The target is guanosine-3',5'-bis(diphosphate) 3'-pyrophosphohydrolase MESH1.

Target sequence: MGSEAAQLLEAADFAAHKHRQQRRKDPEGTPYINHPIGVARILTHEAGITDIVVLQAALLHDTVEDTDTTLDEVELHFGAQVRRLVEEVTDDKTLPKLERKRQQVEQAPHSSPGAKLVKLADKLYNLRDLNRCTPTGWSEHRVQEYFEWAAQVVKGLQGTNQQLEEALKQLFEERGLTL

Starting nanobody, numbered sequentially along the chain: DVQLVESGGGLVQAGGSLRVSCAASGRTSSIKAMGWFRQAPGKEREFVAAIFRSSGSTYYADSVKGRFTISRDSAKNTVYLQMNSLKPEDTAVYYCAAIVIYSGAPIDEEELYDYWGQGTQVTVSS

Here is the predicted structure of the unmutated complex.
């Protein structure tokens, strides 16, 4: 409906409503909506992505996982292409948490190009956020453990976007990791 | 798959030192971390130390910090546990274990480890 600017605002508005009572785990309890907006901004401003389907999927990528939003609801409002990308980046909640994290490692190389972009930007945002401010209750050891896991996921996403991959490589190198 | 073979266990007097080794073979490039667990008679198996293969970051149980050092060879397929200032309570079977797909949970959690060796006995006499 309308311009691509209107389409972006529609997805952002939807995500803001769905995440309205959700907070990040930082000590300040940052509104969760900052995360999907930040991920989309990384795609536009650092990766040069203009594909509206990818950008809407980035804005919506945690709605099904973290809220009462369904994939059918995403499809109704944003179409089948956006639904398919959101589905690719949503964990299978029928699995235990440890298995869901293992699946992210195993599934990464099999993701579509658009899903790989969203996943790369998501990891970049989260790793920068960890460097900026340690989550409540985490130690330096827990932060290193997260980086170790994220490096495995990102290794499976290589060959997708040079700018995102170089930014991630620098973060991993600061933690002694090579891809 | 991955096979793990421990060596270097034995009898040592309290206050002494011992080094145990674990050699990995098979698909060793898939290993993300290696660690040591131990099980004393009548006790549950407990975490001792771990090292991430790529970063070399090390983790230790509180009971061994400052006395034990985990390290790896240059090829990163063999890990060592240098045990100094040994005490009778360090007596246990020491197991090597490896993680192939790391889930991001705390590295001391036993269920993370996909492959296990058969263990090597370390006995510390008073």
């Amino acid at each position: 409906m309308g311009s691509e600017a209107a389409q972006l605002l529609e997805a952002a508005d939807f995500a803001a409503h769905k995440h309205r009572q959700q907070r990040r785990k930082d000590p300040e309890g940052t509104p969760y909506i900052n995360h999907p907006i930040g991920v989309a901004r990384i795609l536009t401003h650092e990766a040069g992505i203009t594909d509206i389907v990818v950008l809407q999927a980035a804005l919506l990528h945690d709605t099904v996982e973290d809220t009462d939003t369904t994939l059918d609801e995403v499809e109704l409002h944003f179409g089948a292409q956006v639904r398919r990308l959101v589905e690719e980046v949503t964990d299978d909640k029928t699995l235990p948490k440890l298995e869901r994290k293992r699946q992210q490692v195993e599934q990464a190389p099999h993701s579509s190009p658009g899903a790989k972009l969203v996943k790369l930007a998501d990891k970049l945002y989260n790793l920068r956020d960890l460097n900026r401010c340690t989550p409540t209750g985490w130690s330096e050891h827990r932060v290193q453990e997260y980086f170790e896991w994220a490096a495995q996921v990102v290794k499976g996403l290589q060959g997708t976007n040079q700018q995102l991959e170089e930014a991630l490589k620098q973060l991993f190198e600061e933690r002694g990791l090579t891809l | 798959d991955v096979q793990l073979v421990e060596s270097g266990g034995g009898l040592v007097q309290a206050g002494g030192s011992l080094r145990v080794s674990c050699a990995a073979s098979g698909r060793t490039s898939s290993i993300k971390a290696m660690g040591w667990f131990r099980q004393a008679p009548g006790k549950e198996r407990e975490f001792v130390a771990a090292i991430f293969r790529s970063s070399g970051s090390t983790y230790y149980a509180d009971s061994v910090k400052g006395r034990f050092t985990i390290s790896r060879d240059s090829a990163k397929n063999t890990v060592y546990l240098q045990m100094n200032s040994l005490k009778p309570e360090d007596t246990a079977v020491y197991y090597c274990a490896a993680i192939v797909i790391y889930s991001g949970a705390p590295i001391d959690e036993e269920e993370l480890y996909d492959y296990w060796g058969q263990g090597t006995q370390v006995t510390v006499s008073s």

All structures and binding changes here are computational predictions, not measurements.

Adding F52->D + S55->Y to the binder should make binding much weaker. In the starting design, F52 rests against the target's E145 and E148, while S55 hydrogen-bonds to E148. The variant has no reliable pose, perhaps because aspartate repels those glutamates and tyrosine crowds the neighboring target loop. The starting design remains the current lead.

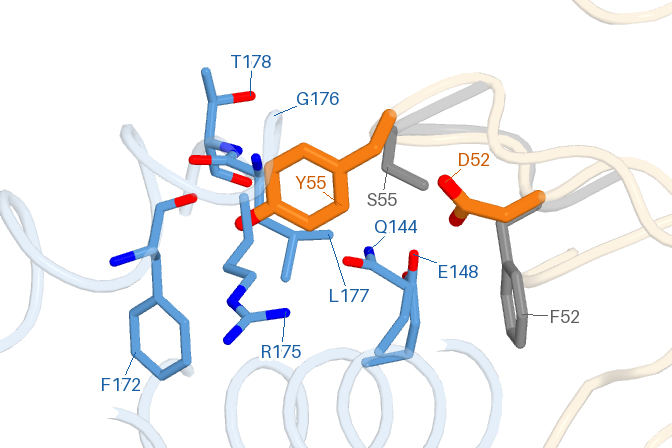
F52->D + S55->Y overlaid near target E148, G176 and L177, with old side chains gray, new ones orange and target residues blue. Only one of the repeated predictions is pictured each time, with dashes for its possible hydrogen bonds; a bond that most other predictions lack is treated as absent in the text.

Computed for Y59->D + G104->I: far weaker binding. The binder's Y59 lies against target H141 and E145 and hydrogen-bonds to the H141 backbone, while G104's backbone bonds to target R142. No convincing complex emerges. Aspartate would put like charges together, and isoleucine may not fit where glycine does.

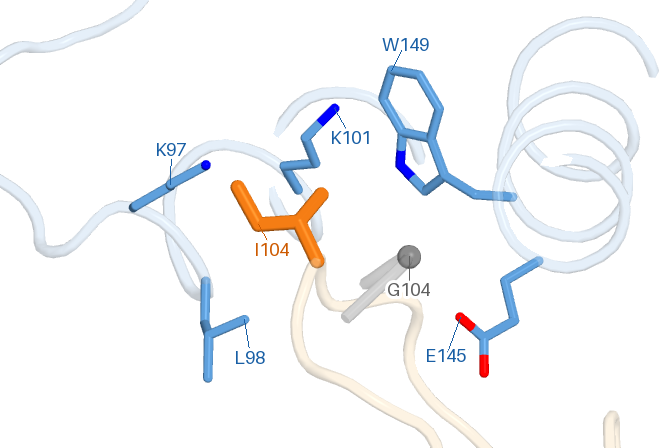
G104->I overlaid near target L98, K101 and W149.

For binding to the target, S57->P + Y102->R is predicted to be highly detrimental. Proline lacks the hydroxyl that S57 offers its target partner, Q144. Y102 spans the target's E145, E148 and W149, and although arginine suits the acids, it may replace a broad ring poorly. The new contacts are uncertain.

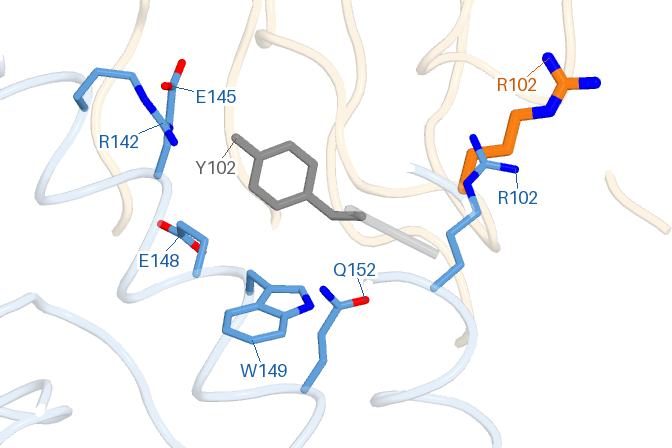
Y102->R overlaid near target E145, E148 and W149.

On this prediction, K32->L + F52->K would make binding much weaker. The current lead sets K32 against target Q152 and F52 against two glutamates, but the variant cannot be placed with confidence. Lysine at 52 looks complementary, yet the glutamates' carbon stems may favor a flat ring.

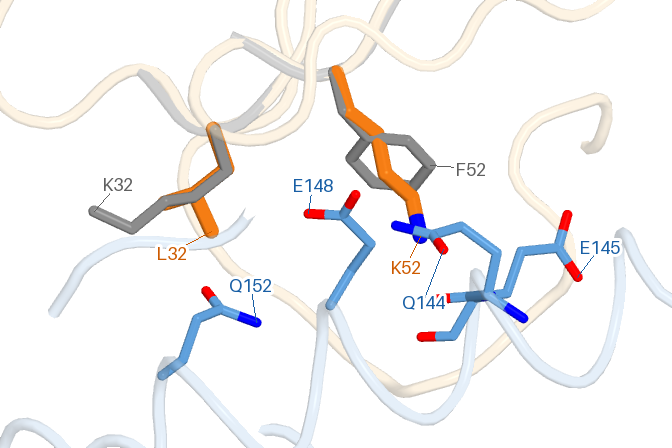
K32->L + F52->K overlaid near target E145, E148 and Q152.

If I101->L + I107->T + D114->Y is made, the binder is expected to bind far worse. I101 normally meets target R102, V105 and E106, and I107's backbone bonds to target E145. Tyrosine cannot keep D114's salt bridge to R102, a plausible cost, though three replacements and an uncertain pose leave the cause open.

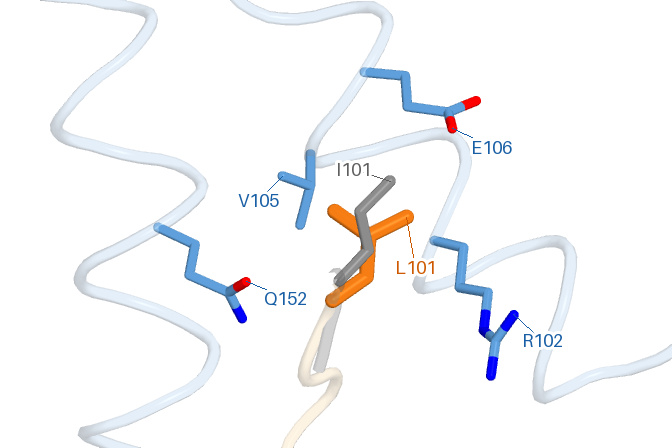
I101->L overlaid near target R102, V105 and E106.

S57->N + S103->V + L112->W appears, in the model, to impair binding severely. Beforehand, S57 bonds to target Q144, S103 touches target L98, and L112's backbone bonds to target R102. All three side chains grow, so crowding could explain why no clear arrangement follows.

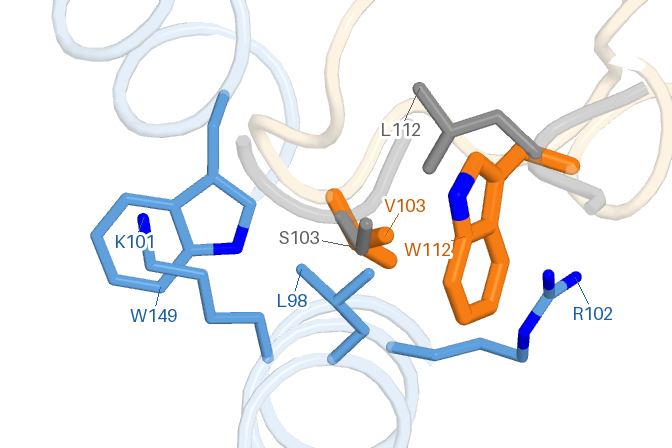
S103->V + L112->W with target L98, K101 and R102.

Introducing T58->V + Y59->W should weaken predicted binding greatly. T58 only grazes target H141, whereas Y59 both packs and hydrogen-bonds there. Tryptophan stays aromatic but adds bulk and drops the hydroxyl, which may matter, though the variant offers no dependable pose to check.

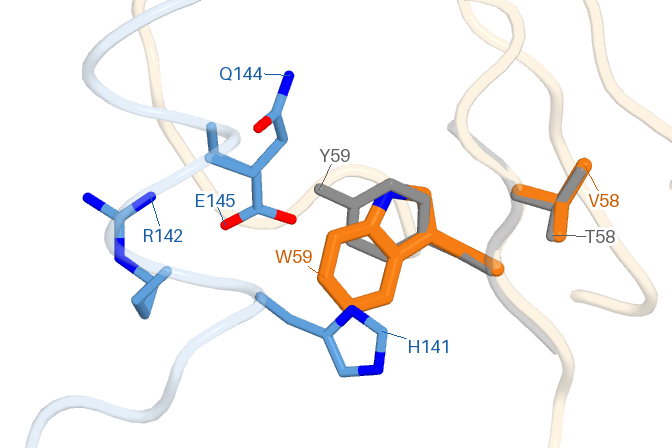
T58->V + Y59->W overlaid near target H141 and E145.

The computed result for K32->L + Y59->K + Y102->N is much weaker binding. Besides changing the residue beside target Q152, this strips out the rings covering target H141, E145, E148 and W149. The pose becomes uncertain, probably because lysine and asparagine cannot supply that packing surface.

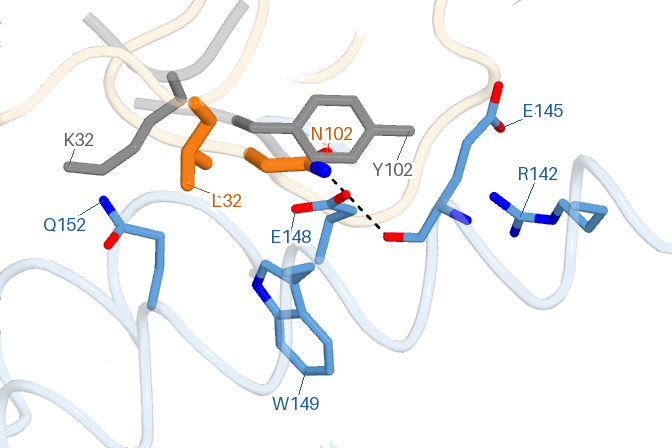
K32->L + Y102->N with target E148, W149 and Q152.

For modelled binding, F52->Y + I107->L + E111->R is strongly detrimental. F52 gains a hydroxyl beside the target's glutamates. I107 and E111 bond through their backbones to target E145 and R102 respectively, but their side chains can still matter: arginine at 111 might repel R102. No trustworthy new contacts emerge.

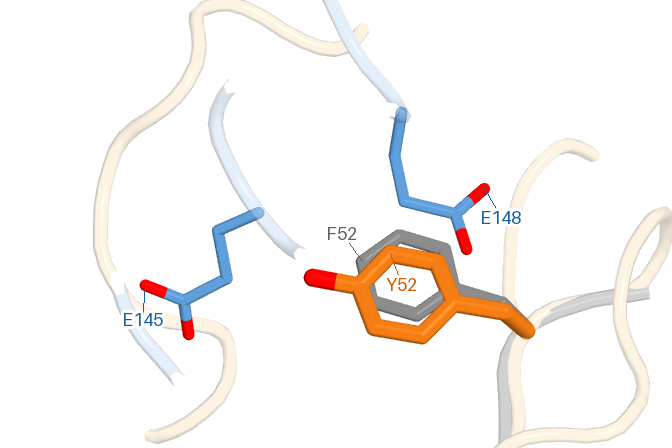
F52->Y overlaid near target E145 and E148.

By this prediction, I101->F + S103->T would make binding far weaker. I101 fits against target R102, V105 and E106, with S103 beside target L98. The variant's placement is unresolved, and the extra bulk may be more than this helical surface accommodates.

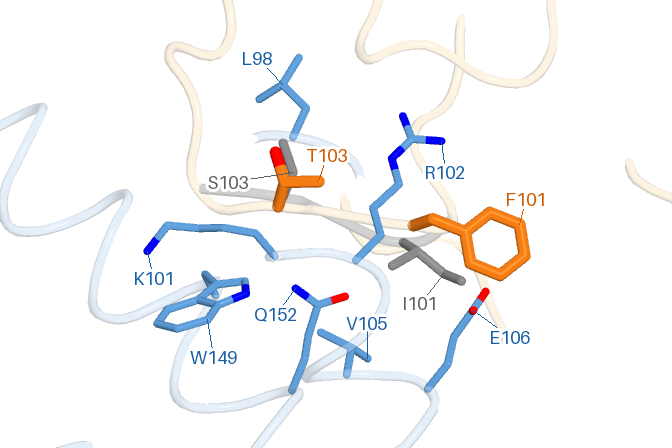
I101->F + S103->T overlaid near target L98, R102 and V105.

If K32->Q + S103->A + A105->G is made, the binder is predicted to bind better. Q32 keeps the contact with target Q152, while A103 now meets target R102 as well as L98. G105, like the alanine before it, only brushes the target. Elsewhere, binder S54 gains a hydrogen bond to the backbone of target T178, and S57 loses its packing against target Q144.

A small nonpolar residue at 103 plausibly suits leucine and arginine's carbon stem, though no replacement can take sole credit. All three carry forward into the current lead.

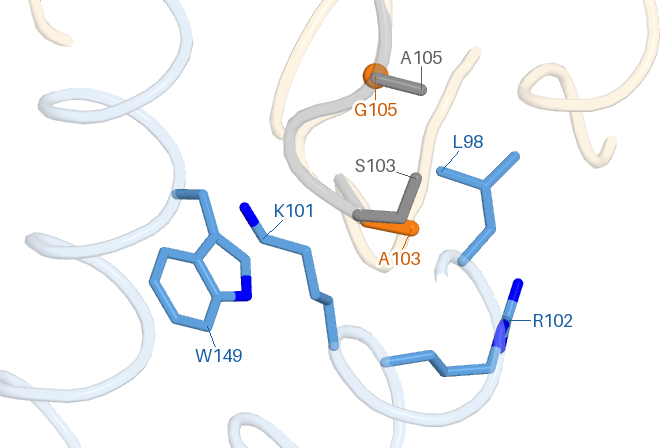
S103->A + A105->G with target L98, R102 and W149.

F52->Y + I101->Q + A103->N appears to impair predicted binding sharply. In the current lead, these nonpolar residues touch target E148, the R102/V105/E106 patch, and L98/R102 respectively. The variant has no settled pose. Each replacement adds a polar group that may be costly to bury without a partner.

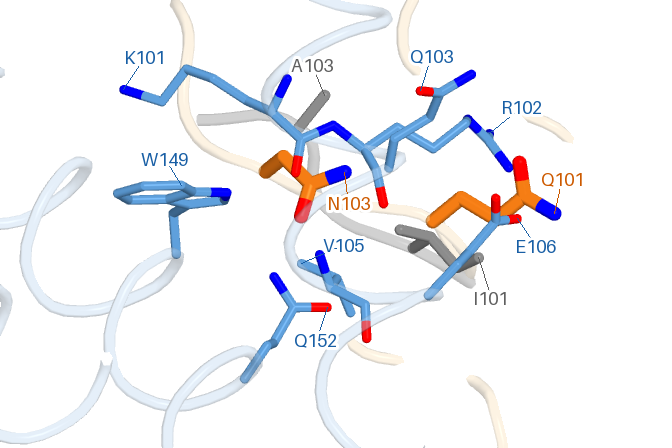
I101->Q + A103->N overlaid near target R102, V105 and E106.

Adding R53->W + E110->P should make modelled binding tighter. Neither binder position holds a steady contact with the target before or after, so contacts do not explain the gain. Proline might stiffen the long CDR3 loop in a useful shape, but that is conjecture. Both replacements join the current lead.

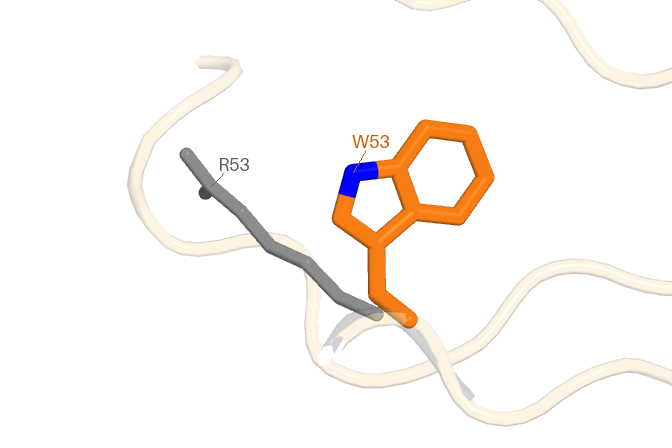
R53->W, with no target residue close enough to draw.

Computed for S57->T + Y59->P: much weaker binding. T57 keeps the hydrogen bond to target Q144 but no longer packs there. P59 loses tyrosine's hold on target H141 and E145. Binder F52 also slips off E145, and S55 off target G176, suggesting that the replacements disturb the wider CDR2 loop.

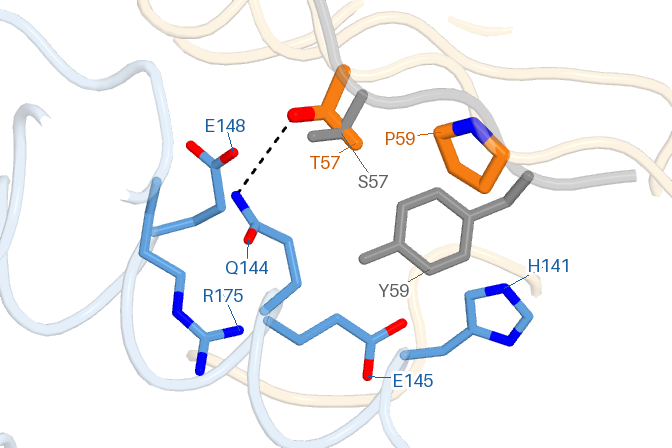
S57->T + Y59->P with target H141, Q144 and E145.

For binding, F52->L + Y102->N + G104->Q is predicted to be very harmful. Both rings that meet target E145 and E148 disappear, and glutamine needs room where G104 just skims target K101 and W149. Either lost packing or crowding could account for the lack of a credible pose.

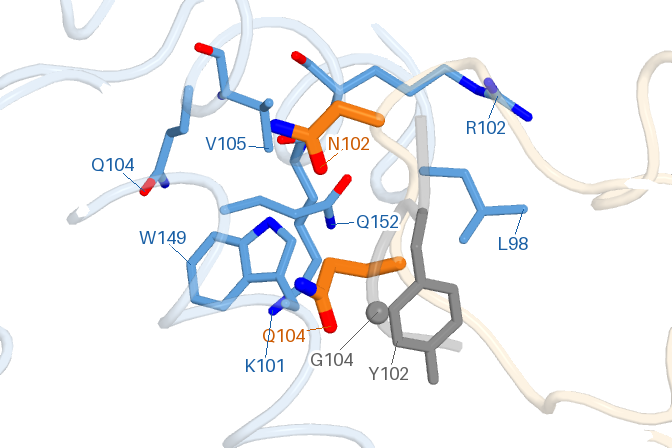
Y102->N + G104->Q overlaid near target K101, W149 and Q152.

On this prediction, F52->N + Y59->K + E111->W would weaken binding greatly. F52 and Y59 both rest on target E145, while E111 now only grazes target L98. The new geometry is uncertain, but tryptophan at the edge seems unable to make up for two lost rings.

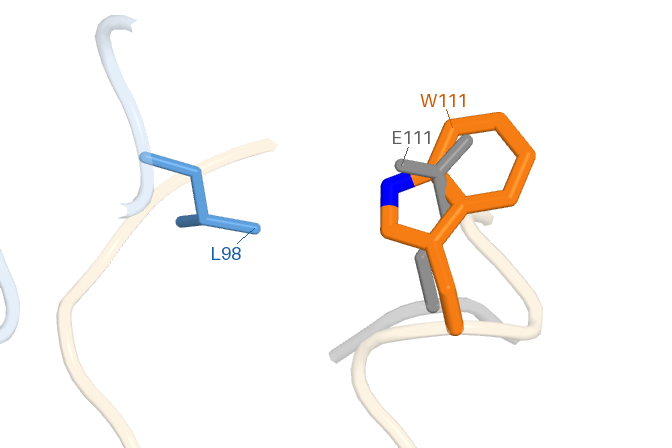
E111->W with target L98.

With Y102->F + A103->Y, the binder is expected to bind far worse. Phenylalanine keeps the ring that meets target W149 but sheds a hydroxyl. Tyrosine at 103 is the bigger change and may overfill alanine's space against target L98 and R102, although no firm pose confirms this.

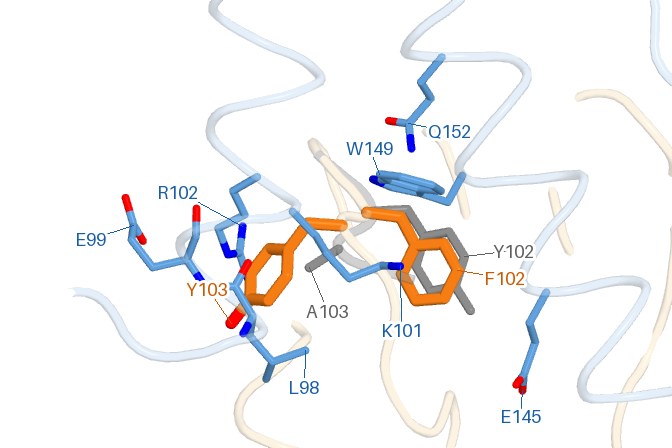
Y102->F + A103->Y overlaid near target L98, R102 and W149.

The best design overall carries K32->Q + R53->W + S103->A + A105->G + E110->P. Its interface is modelled confidently, and it is predicted to bind far better than the start.

Final sequence: DVQLVESGGGLVQAGGSLRVSCAASGRTSSIQAMGWFRQAPGKEREFVAAIFWSSGSTYYADSVKGRFTISRDSAKNTVYLQMNSLKPEDTAVYYCAAIVIYAGGPIDEPELYDYWGQGTQVTVSS

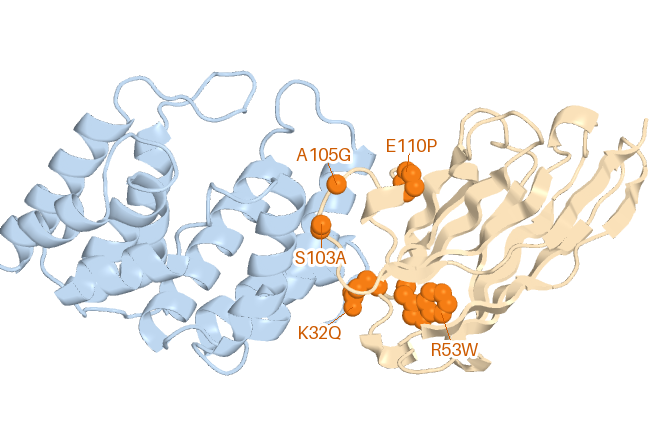
The final complex, with the target pale blue, the binder pale orange and side chains that differ from the start as orange spheres.

The predictions favor a binder that covers the target's H141, E145, E148 and W149 with aromatic rings, supplied by F52, Y59 and Y102. Around these, small polar S55 and S57 hydrogen-bond to target E148 and Q144, Q32 meets target Q152, and the backbones of Y102 and I107 bond to Q152 and E145. On the target's L98 to E106 stretch, the preferred partners are branched, nonpolar I101, small A103, L112 against L98, and acidic D114 paired with R102. Binder W53, G105 and P110 accompany the gains with little or no direct contact.

The predictions discourage swapping the interface rings for charged or small polar residues, putting proline at 57 or 59, and adding bulk at 101, 103 or 104. Because the replacements all come in groups, these preferences are inferences rather than isolated effects.